An antibody Fv against a Methylophilus BLUF domain-containing protein

The target was a BLUF domain-containing protein from an unclassified Methylophilus, and the sequence used may be just one domain of it. The site combined one face of a helix, bearing both acidic and hydrophobic side chains, with the largely hydrophobic strands beside it.

Target sequence: MKFVLYTSALDQSKYDPSIVSDIIRHARKQNVKHSITGVLLFDGSTFTQYIEGQADGVDRLMEKILLDERHNRVFIITVGATQTRLYDKWELGYIDLTSQASDPKNIISKKDLNVKAFHKLIDRFVVG

Starting Fv: VH: EVQLVESGGGLVKPGGSLKLSCAASGFTFRIYGMSWVRQTPEKRLELVAHIERDGDETYYPDTVKGRFTISRDNAKNTLYLQMSSLKSEDTAMYYCTRGYFQLYTLEYWGQGTTLTVSS VL: DIVMTQSHKFMSTSVGDRVSITCKASQDINQWLAWYQQRPGQSPKLLIYSADVRQTGVPDRFTGSGSGTDFTFTISSVQAEDLAVYYCQQGYSAPPTFGGGTKLEIK

Here is the predicted structure of the unmutated complex.
Amino acid sequence: MKFVLYTSALDQSKYDPSIVSDIIRHARKQNVKHSITGVLLFDGSTFTQYIEGQADGVDRLMEKILLDERHNRVFIITVGATQTRLYDKWELGYIDLTSQASDPKNIISKKDLNVKAFHKLIDRFVVG
Amino acid sequence: EVQLVESGGGLVKPGGSLKLSCAASGFTFRIYGMSWVRQTPEKRLELVAHIERDGDETYYPDTVKGRFTISRDNAKNTLYLQMSSLKSEDTAMYYCTRGYFQLYTLEYWGQGTTLTVSS
Amino acid sequence: DIVMTQSHKFMSTSVGDRVSITCKASQDINQWLAWYQQRPGQSPKLLIYSADVRQTGVPDRFTGSGSGTDFTFTISSVQAEDLAVYYCQQGYSAPPTFGGGTKLEIK
């Protein structure tokens, strides 16, 4: 199976509290359609997502993400292989760092982030 | 099916100019970074130009900077390479390549078009 | 620029053999390493990316390993169609750069 770890930004110019929930709802539907599982972190302005599944399903989903106007400044951190699904319980697990951490934007460093560090980070928080 | 078809290669004298084209099909062109990669007669591979999906950012190695210009027309699904002040060392097969989205992982390569720079 | 070095320009092997091709980066490139195959008269084809991930449709006999500066590409049981030049390429920083290539010849 293939995985992609990427970031994107929430468009702050038209912020609406329901936008994040709408993004998550839509992503969960798309994940079911493409047999994708994963987890999303939100730090108040930036989404960090790990998605996993069959290679062509992951690639089709990434194409849709890059075409979606609600996803700004998509940046792929890393792409790789996984032998098993790490988040097989979730169409998309959600972690709101703004409610679970005192300094949410300091938790993820692009310089130091790799897939192993990301999974260790996820274990620290409650997934909804 | 992803297809990349280069055209515009030929024989040019030193100091001359030439423009290469690459027709892309089978994918959503505007979301991918695109590159030109050349293969010298010695079989060395060199990326000579890169352009981001929106066309706003480009990259050139020092060997061609100022002489080569990459551009794209997302409405026509076409990539271009304008080459000027050509030198004999620019003689190569030129490939149009598509990255994995914005990455330098070159998933697809065209068949190539040959540039020969000779007196 | 990051220099990619493939120490062997030529390697000779027989069908059924295991062969390994090495690539060394002049600085730490983490896992941002790809391997390409170029058969005679053809364009390069991506086989391996992210050091150890096979591209879709690439046979299981092709594997990659390594991280940092030292990388290895292995064919577990060479077949006649594997006659090609193999290139490594870093995608860690601009400009992405290629190794000089290793030509695999079949006896």
């Amino acid at each position: 199976m293939k995985f992609v770890l990427y970031t994107s930004a929430l468009d702050q110019s038209k912020y609406d509290p329901s936008i994040v929930s709408d993004i998550i709802r839509h992503a969960r539907k798309q994940n079911v359609k493409h047999s994708i599982t994963g987890v999303l972190l939100f730090d108040g302005s930036t989404f960090t997502q790990y998605i996993e599944g069959q290679a062509d399903g992951v690639d089709r989903l990434m194409e849709k993400i890059l075409l979606d106007e609600r996803h700004n400044r998509v940046f792929i951190i890393t792409v790789g292989a996984t032998q098993t699904r790490l988040y097989d319980k979730w169409e998309l697990g959600y972690i709101d760092l703004t409610s679970q951490a005192s300094d949410p934007k300091n938790i993820i460093s692009k310089k130091d982030l790799n897939v192993k560090a990301f999974h260790k980070l996820i274990d620290r928080f409650v997934v909804g | 099916e992803v297809q990349l078809v280069e055209s515009g290669g030929g024989l040019v004298k030193p100091g001359g100019s030439l423009k290469l084209s690459c027709a892309a099909s089978g994918f959503t062109f505007r979301i991918y970074g695109m590159s030109w990669v050349r293969q010298t007669p010695e079989k060395r591979l060199e990326l000579v130009a890169h352009i981001e999906r929106d066309g706003d950012e480009t990259y050139y190695p020092d060997t061609v900077k100022g002489r080569f210009t990459i551009s794209r027309d997302n409405a026509k699904n076409t990539l271009y390479l304008q080459m000027s002040s050509l030198k004999s060392e620019d003689t190569a097969m030129y490939y149009c390549t598509r990255g994995y989205f914005q990455l330098y992982t070159l998933e697809y390569w065209g068949q190539g078009t040959t540039l020969t720079v000779s007196s | 620029d990051i220099v990619m070095t493939q120490s062997h320009k030529f390697m000779s092997t027989s069908v059924g053999d295991r062969v390994s091709i090495t690539c060394k980066a002049s600085q730490d490139i983490n896992q941002w390493l790809a391997w390409y195959q170029q058969r005679p008269g053809q364009s390069p084809k991506l086989l391996i990316y992210s050091a150890d991930v096979r591209q879709t449709g690439v046979p299981d006999r092709f594997t990659g390993s390594g991280s940092g500066t030292d990388f290895t590409f292995t064919i577990s049981s060479v077949q006649a169609e594997d006659l090609a030049v193999y290139y490594c390429q870093q995608g860690y920083s601009a400009p992405p750069t290629f190794g000089g290539g290793t030509k695999l010849e079949i006896k």

All structures and binding outcomes described here were computed predictions, not measurements. Binder residues carry H: or L: for the heavy or light chain, and target residues have no prefix. Numbering is sequential along each chain and follows no antibody scheme.

In the starting model, CDR-H3 bridged the helix and the strands, with H:Tyr100 at Asp59 and Val79 and H:Phe101 among Met62, Glu63, Leu66 and Ile76. CDR-H1 and CDR-H2 met the helix from Glu63 to Leu67, while the light chain followed the strand from Ile77 to Ala81. This design was the initial running best.

Trial 1 combined H:R53K and H:Y100F. H:Arg53, in CDR-H2, had made a hydrogen bond to the backbone of Leu66, while H:Tyr100 had rested against Lys2, Asp59 and Val79 and hydrogen-bonded to Asp59. The pair was predicted to impair binding severely. The Fv could not be placed reliably, so there were no new contacts to inspect. Phenylalanine lacks the hydroxyl that can donate to a carboxylate, and lysine has less reach than arginine, so either replacement could have been responsible.

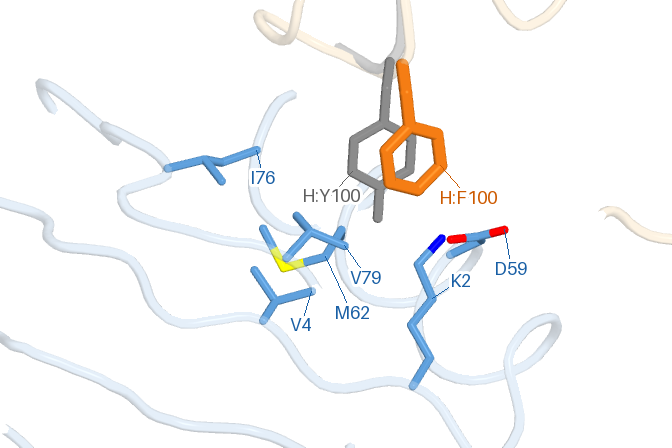
H:Y100F, with the old side chain in gray, the new one in orange, and target residues including Lys2, Asp59 and Val79 in blue. In every panel, a dashed line is a polar contact in that particular model; the description keeps to bonds found in a majority of the models.

Trial 2 made H:Y100S alone, at the same tyrosine between Lys2, Asp59 and Val79. The variant was expected to be a much weaker binder than the running best. No trustworthy pose emerged. Serine retains a hydroxyl, but it was probably too short to reach Asp59 or to cover Val79 as the ring had.

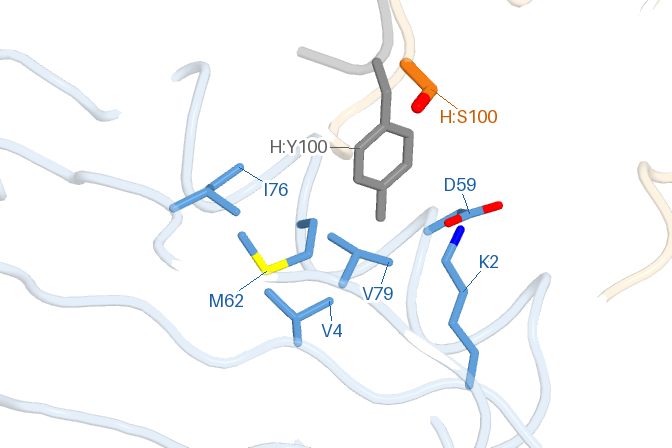
H:Y100S amid target residues Lys2, Val4, Asp59, Met62, Ile76 and Val79.

Trial 3 brought together H:R53L, H:Y100Q and H:L103M. The arginine had bonded to the Leu66 backbone, the tyrosine had spanned Asp59 and Val79, and H:Leu103 in CDR-H3 had leaned on Ile76. This design came out far behind in the prediction, and its position on the target was uncertain. Leucine has no side-chain donor and glutamine no ring, both plausible costs, but the three effects could not be separated.

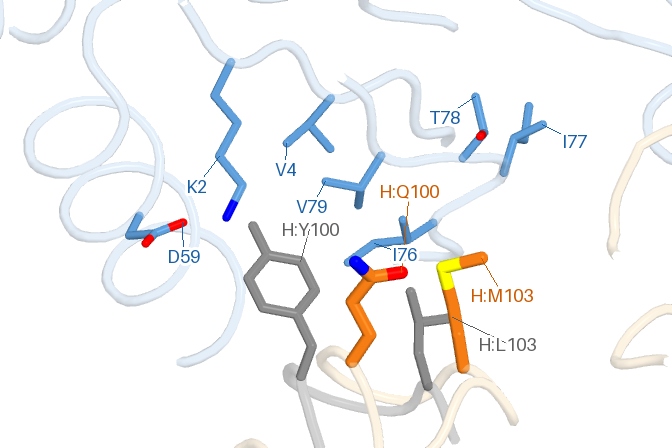
H:Y100Q and H:L103M, shown with the target's Asp59 and its strand from Ile76 to Val79.

Trial 4 was H:Q102N, which shortened by one methylene a CDR-H3 side chain that had touched Ile76. The replacement was predicted to improve binding and entered the running best. H:Asn102 lay against both Phe75 and Ile76 and formed a hydrogen bond to the Ile76 backbone. Elsewhere, H:Arg53 gained packing with Leu66, H:Leu103 reached Val79, and L:Trp32 bonded to the backbone of Ile77. The shorter amide probably matched the distance to the strand's main chain and let its neighbours settle closer.

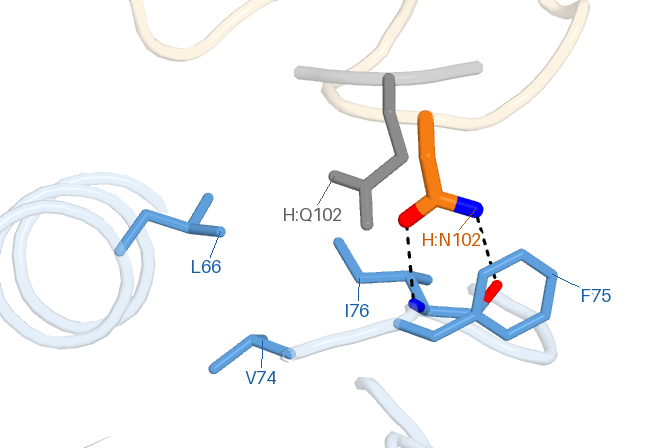
H:Q102N beside target residues Val74, Phe75 and Ile76.

Trial 5, H:F101Y, added a hydroxyl to the CDR-H3 ring that had been lodged among Met62, Glu63, Leu66 and Ile76. It was predicted to be strongly deleterious. The tyrosine still met Met62, Leu66 and Ile76 but no longer Glu63, and the adjacent H:Tyr100 lost its packing against Asp59. The likely explanation was that this mostly hydrophobic recess could not take a polar tip without displacing the loop.

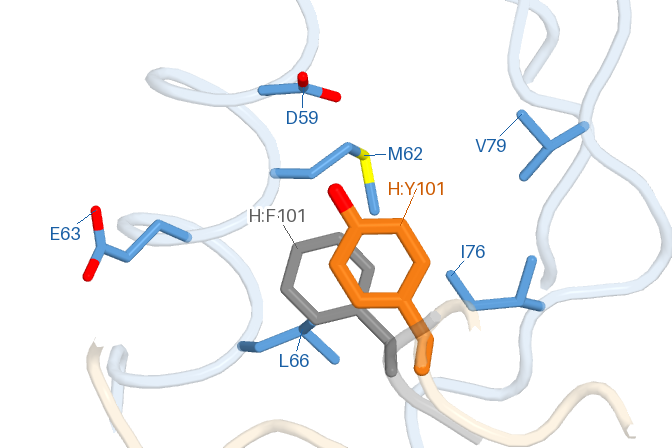
H:F101Y with target residues Met62, Glu63, Leu66 and Ile76.

Trial 6 paired H:N102T with L:P96T. The asparagine had contacted Phe75 and Ile76 and bonded to the latter's backbone, whereas L:Pro96 in CDR-L3 had made no consistent contact. The pair came out well behind the running best in the prediction. H:Thr102 only grazed Ile76, and L:Thr96 stayed off the target. H:Tyr32 lost its hydrogen bond to Glu63, H:Tyr100 its contact with Lys2 and H:Leu103 its contact with Val79, although H:Thr28 gained a bond to Glu63 and H:Phe101 now touched Asp59. Losing the backbone bond was a likely cost, but removing the proline might also have disturbed the loops.

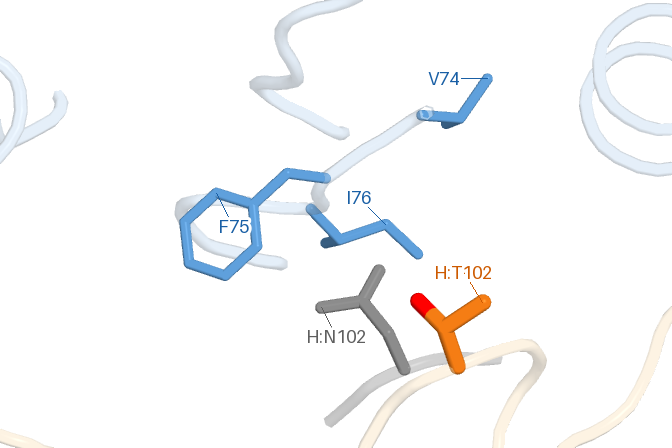
H:N102T next to Val74, Phe75 and Ile76 of the target.

Trial 7 introduced H:Y100I and L:S50D. In the running best, the tyrosine had touched Lys2, Val4, Ile76 and Val79 as well as its hydrogen-bond partner Asp59, and L:Ser50 in CDR-L2 had bonded to the Val79 backbone. The result was expected to be a far weaker binder. H:Ile100 kept only Val79, and L:Asp50 bonded to Thr78 instead. H:Arg30 picked up Leu67, and L:Asn30 formed hydrogen bonds to Asn114 and the Asp112 backbone, but H:Phe101 left Met62 and Glu63, and H:Tyr32 lost its bond to Glu63. The Fv appeared to have traded central contacts for peripheral ones, through either replacement or both.

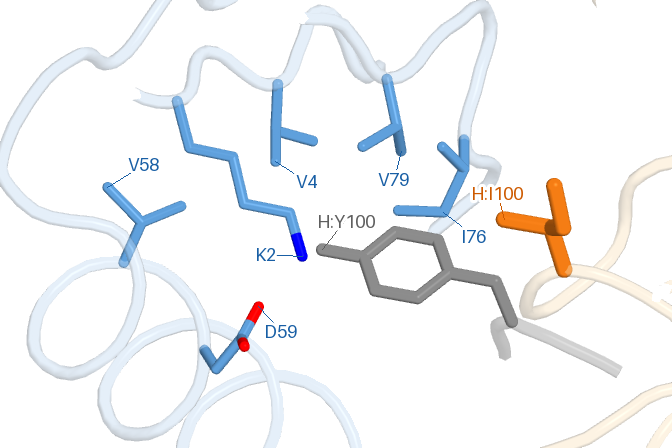
H:Y100I with surrounding target residues including Val4, Asp59, Ile76 and Val79.

Trial 8 combined H:I31F and H:Y100R. H:Ile31 in CDR-H1 had sat on Glu63, Leu66 and Leu67, and the tyrosine had linked Asp59 to the strands. Together the replacements were predicted to impair binding greatly, and they gave no dependable model of the complex. Arginine could in principle pair with Asp59, but it may have been a poor substitute for a rigid ring, and phenylalanine may have crowded the helix.

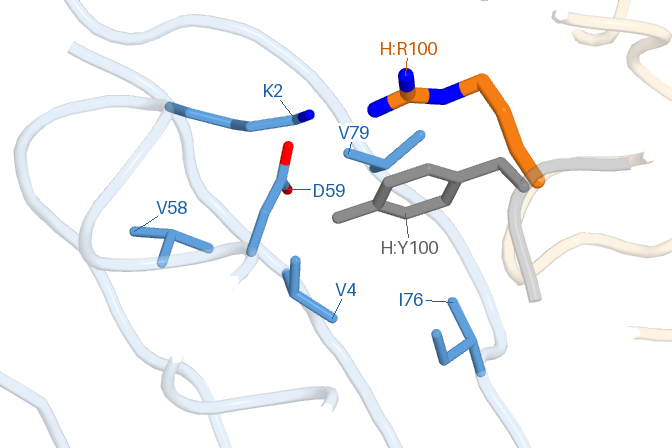
H:Y100R overlaid on the earlier design's pose, with target residues Lys2, Val4, Asp59 and Val79.

Trial 9 made H:I31V and H:T105I. The isoleucine had covered Glu63, Leu66 and Leu67, while H:Thr105 in CDR-H3 had had no lasting contact with the target. The design came out ahead in the prediction, and both replacements were carried forward. H:Val31 retained the two leucines but not Glu63, and H:Ile105 just brushed Val79. H:Thr28 now bonded to Glu63, H:Tyr32 packed against that glutamate, and H:Arg30 met Leu67, while H:Tyr100 let go of Lys2 and L:Trp32 lost its bond to Ile77. The smaller valine may have let CDR-H1 fit the helix better, though H:Ile105 could also have helped by supporting CDR-H3.

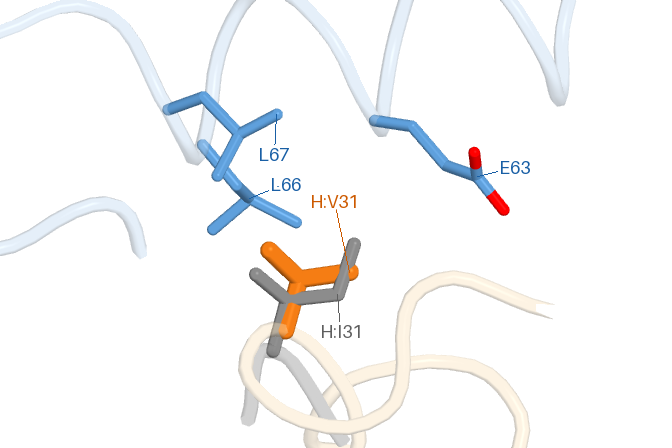
H:I31V facing the target's Glu63, Leu66 and Leu67.

Trial 10 comprised H:R53G, H:Y100K and the reversion H:I105T. The arginine had both touched Leu66 and bonded to its backbone, the tyrosine had engaged Val4, Asp59 and Val79, and the isoleucine had skimmed Val79. The set was predicted to be highly deleterious, with no reliable docking. Glycine removed a side chain from the helix contact and lysine put a flexible, charged group in place of a ring, so the loss may have had more than one source.

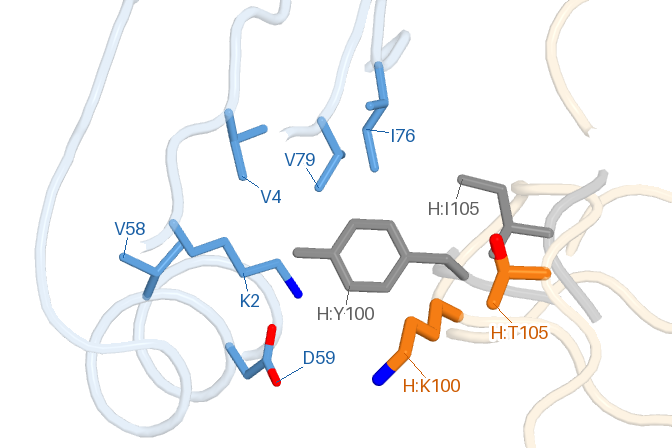
H:Y100K and H:I105T with target residues including Val4, Asp59 and Val79.

Trial 11 was the single replacement H:Y100N, where the tyrosine had lain against Val4, Asp59 and Val79 and bonded to the aspartate. This variant was expected to be a much weaker binder, and its pose remained unresolved. As with serine, a short polar side chain presumably could neither span the distance to Asp59 nor fill the space by the valines.

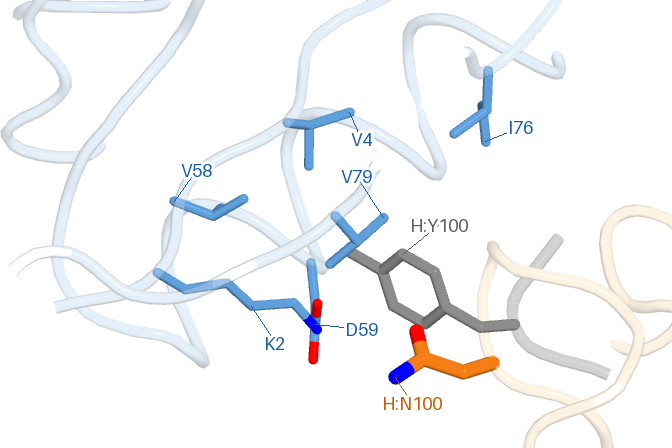
H:Y100N near the target's Val4, Val58, Asp59 and Val79.

Trial 12 joined H:R30T to H:L103P. H:Arg30 in CDR-H1 had rested on Leu67, and H:Leu103 had stretched across Ile76, Thr78 and Val79. The variant fell far behind in the prediction and yielded no credible contacts. Proline restricts the backbone and lacks an amide hydrogen, so it may have distorted CDR-H3, although a cost from losing the arginine could not be excluded.

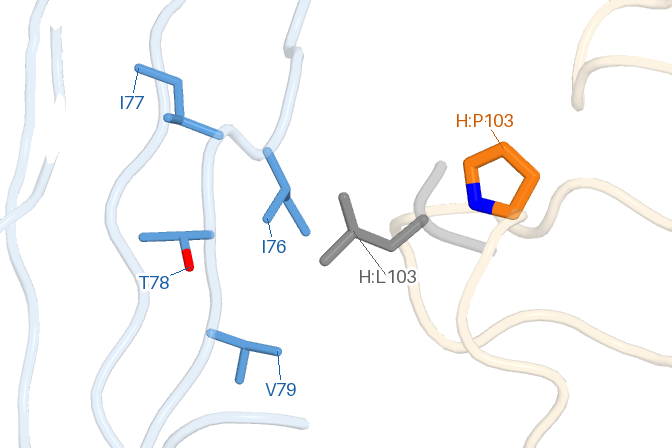
H:L103P superimposed on the earlier design's pose, alongside target residues Ile76 to Val79.

Trial 13, H:E107Q, neutralized a CDR-H3 glutamate that had sat near the similarly charged Asp59. The replacement was predicted to be roughly neutral, and the running best kept its glutamate. H:Gln107 made no persistent contact with the target. Any repulsion had perhaps been weak or screened by solvent.

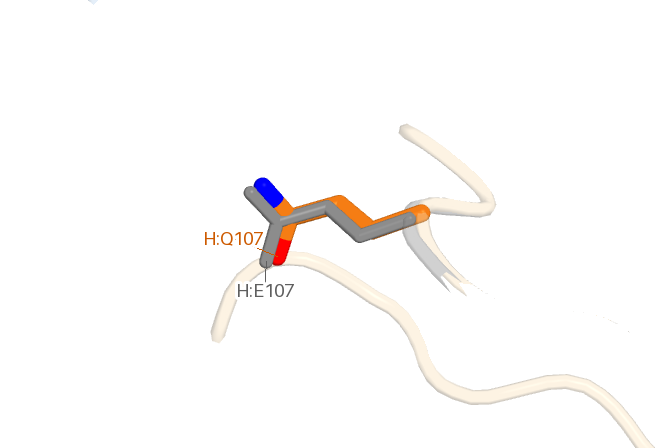
H:E107Q, with no target residue near enough to be drawn.

Trial 14 combined H:T28N, H:D54N and L:W32G. H:Thr28 in CDR-H1 had bonded to Glu63 and touched Leu67, H:Asp54 in CDR-H2 had made no regular contact, and L:Trp32 in CDR-L1 had lain on Ile77 and Thr78. The combination was predicted to be beneficial and became the running best. H:Asn28 kept the bond to Glu63 and packed against that residue in place of Leu67, while neither H:Asn54 nor L:Gly32 engaged the target. A better fit at Glu63 or less negative charge facing an acidic helix might have helped, but no replacement was isolated, and the contacts did not explain why the tryptophan could be spared.

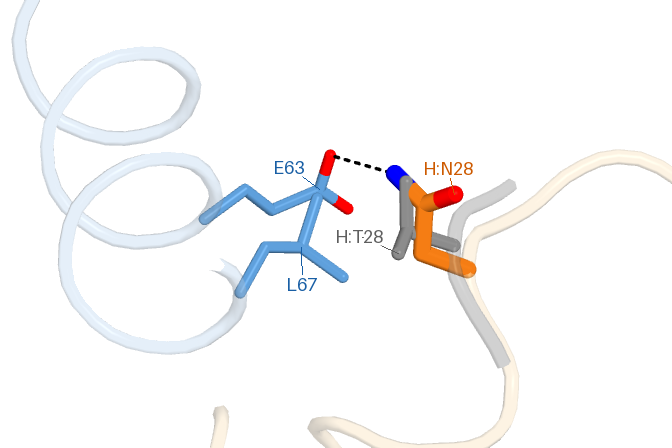
H:T28N with Glu63 and Leu67 of the target.

The design from trial 14 was the best overall, carrying H:T28N, H:I31V, H:D54N, H:Q102N, H:T105I and L:W32G. It was expected to be a far stronger binder than the starting Fv, and its interface was modelled with confidence.

Final Fv: VH: EVQLVESGGGLVKPGGSLKLSCAASGFNFRVYGMSWVRQTPEKRLELVAHIERNGDETYYPDTVKGRFTISRDNAKNTLYLQMSSLKSEDTAMYYCTRGYFNLYILEYWGQGTTLTVSS VL: DIVMTQSHKFMSTSVGDRVSITCKASQDINQGLAWYQQRPGQSPKLLIYSADVRQTGVPDRFTGSGSGTDFTFTISSVQAEDLAVYYCQQGYSAPPTFGGGTKLEIK

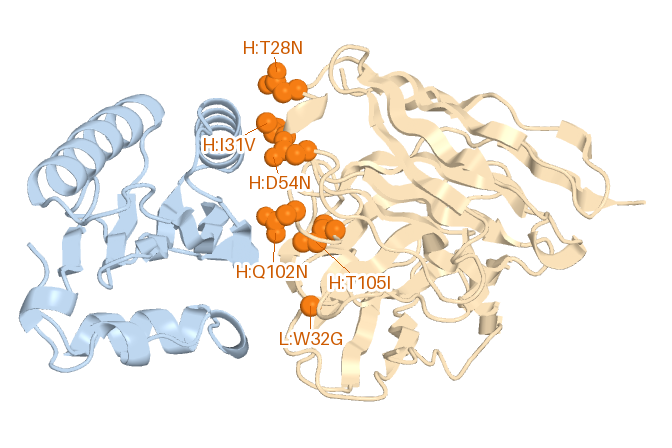
The whole final complex, with the target in pale blue, the binder in pale orange and the side chains that differ from the start as orange spheres.

Taken together, the predictions favored an interface carried by CDR-H3. They preferred H:Tyr100, with a ring for Val4 and Val79 and a hydroxyl for Asp59; H:Phe101, a nonpolar aromatic between the helix and Ile76; and H:Asn102, a short amide reaching the Ile76 backbone, which was the only gain traced to a single replacement. The best design also kept the hydrophobic H:Leu103 on the strand, placed H:Val31, H:Arg30 and H:Arg53 against the helix leucines, and offered Glu63 hydrogen bonds from H:Asn28 and H:Tyr32. Its light chain covered Val79 to Ala81 through L:Tyr49, L:Ser50 and L:Val53. None of these supporting positions was tested alone.

The predictions argued against short polar side chains in place of H:Tyr100 and against a hydroxyl on H:Phe101. Every design lacking H:Tyr100 fared far worse, though only serine and asparagine were tried singly, and H:Thr102 and H:Pro103 were suspect on the evidence of paired replacements. Neutralizing H:Glu107 brought no predicted benefit, and the bulk of L:Trp32 was not required in the final setting.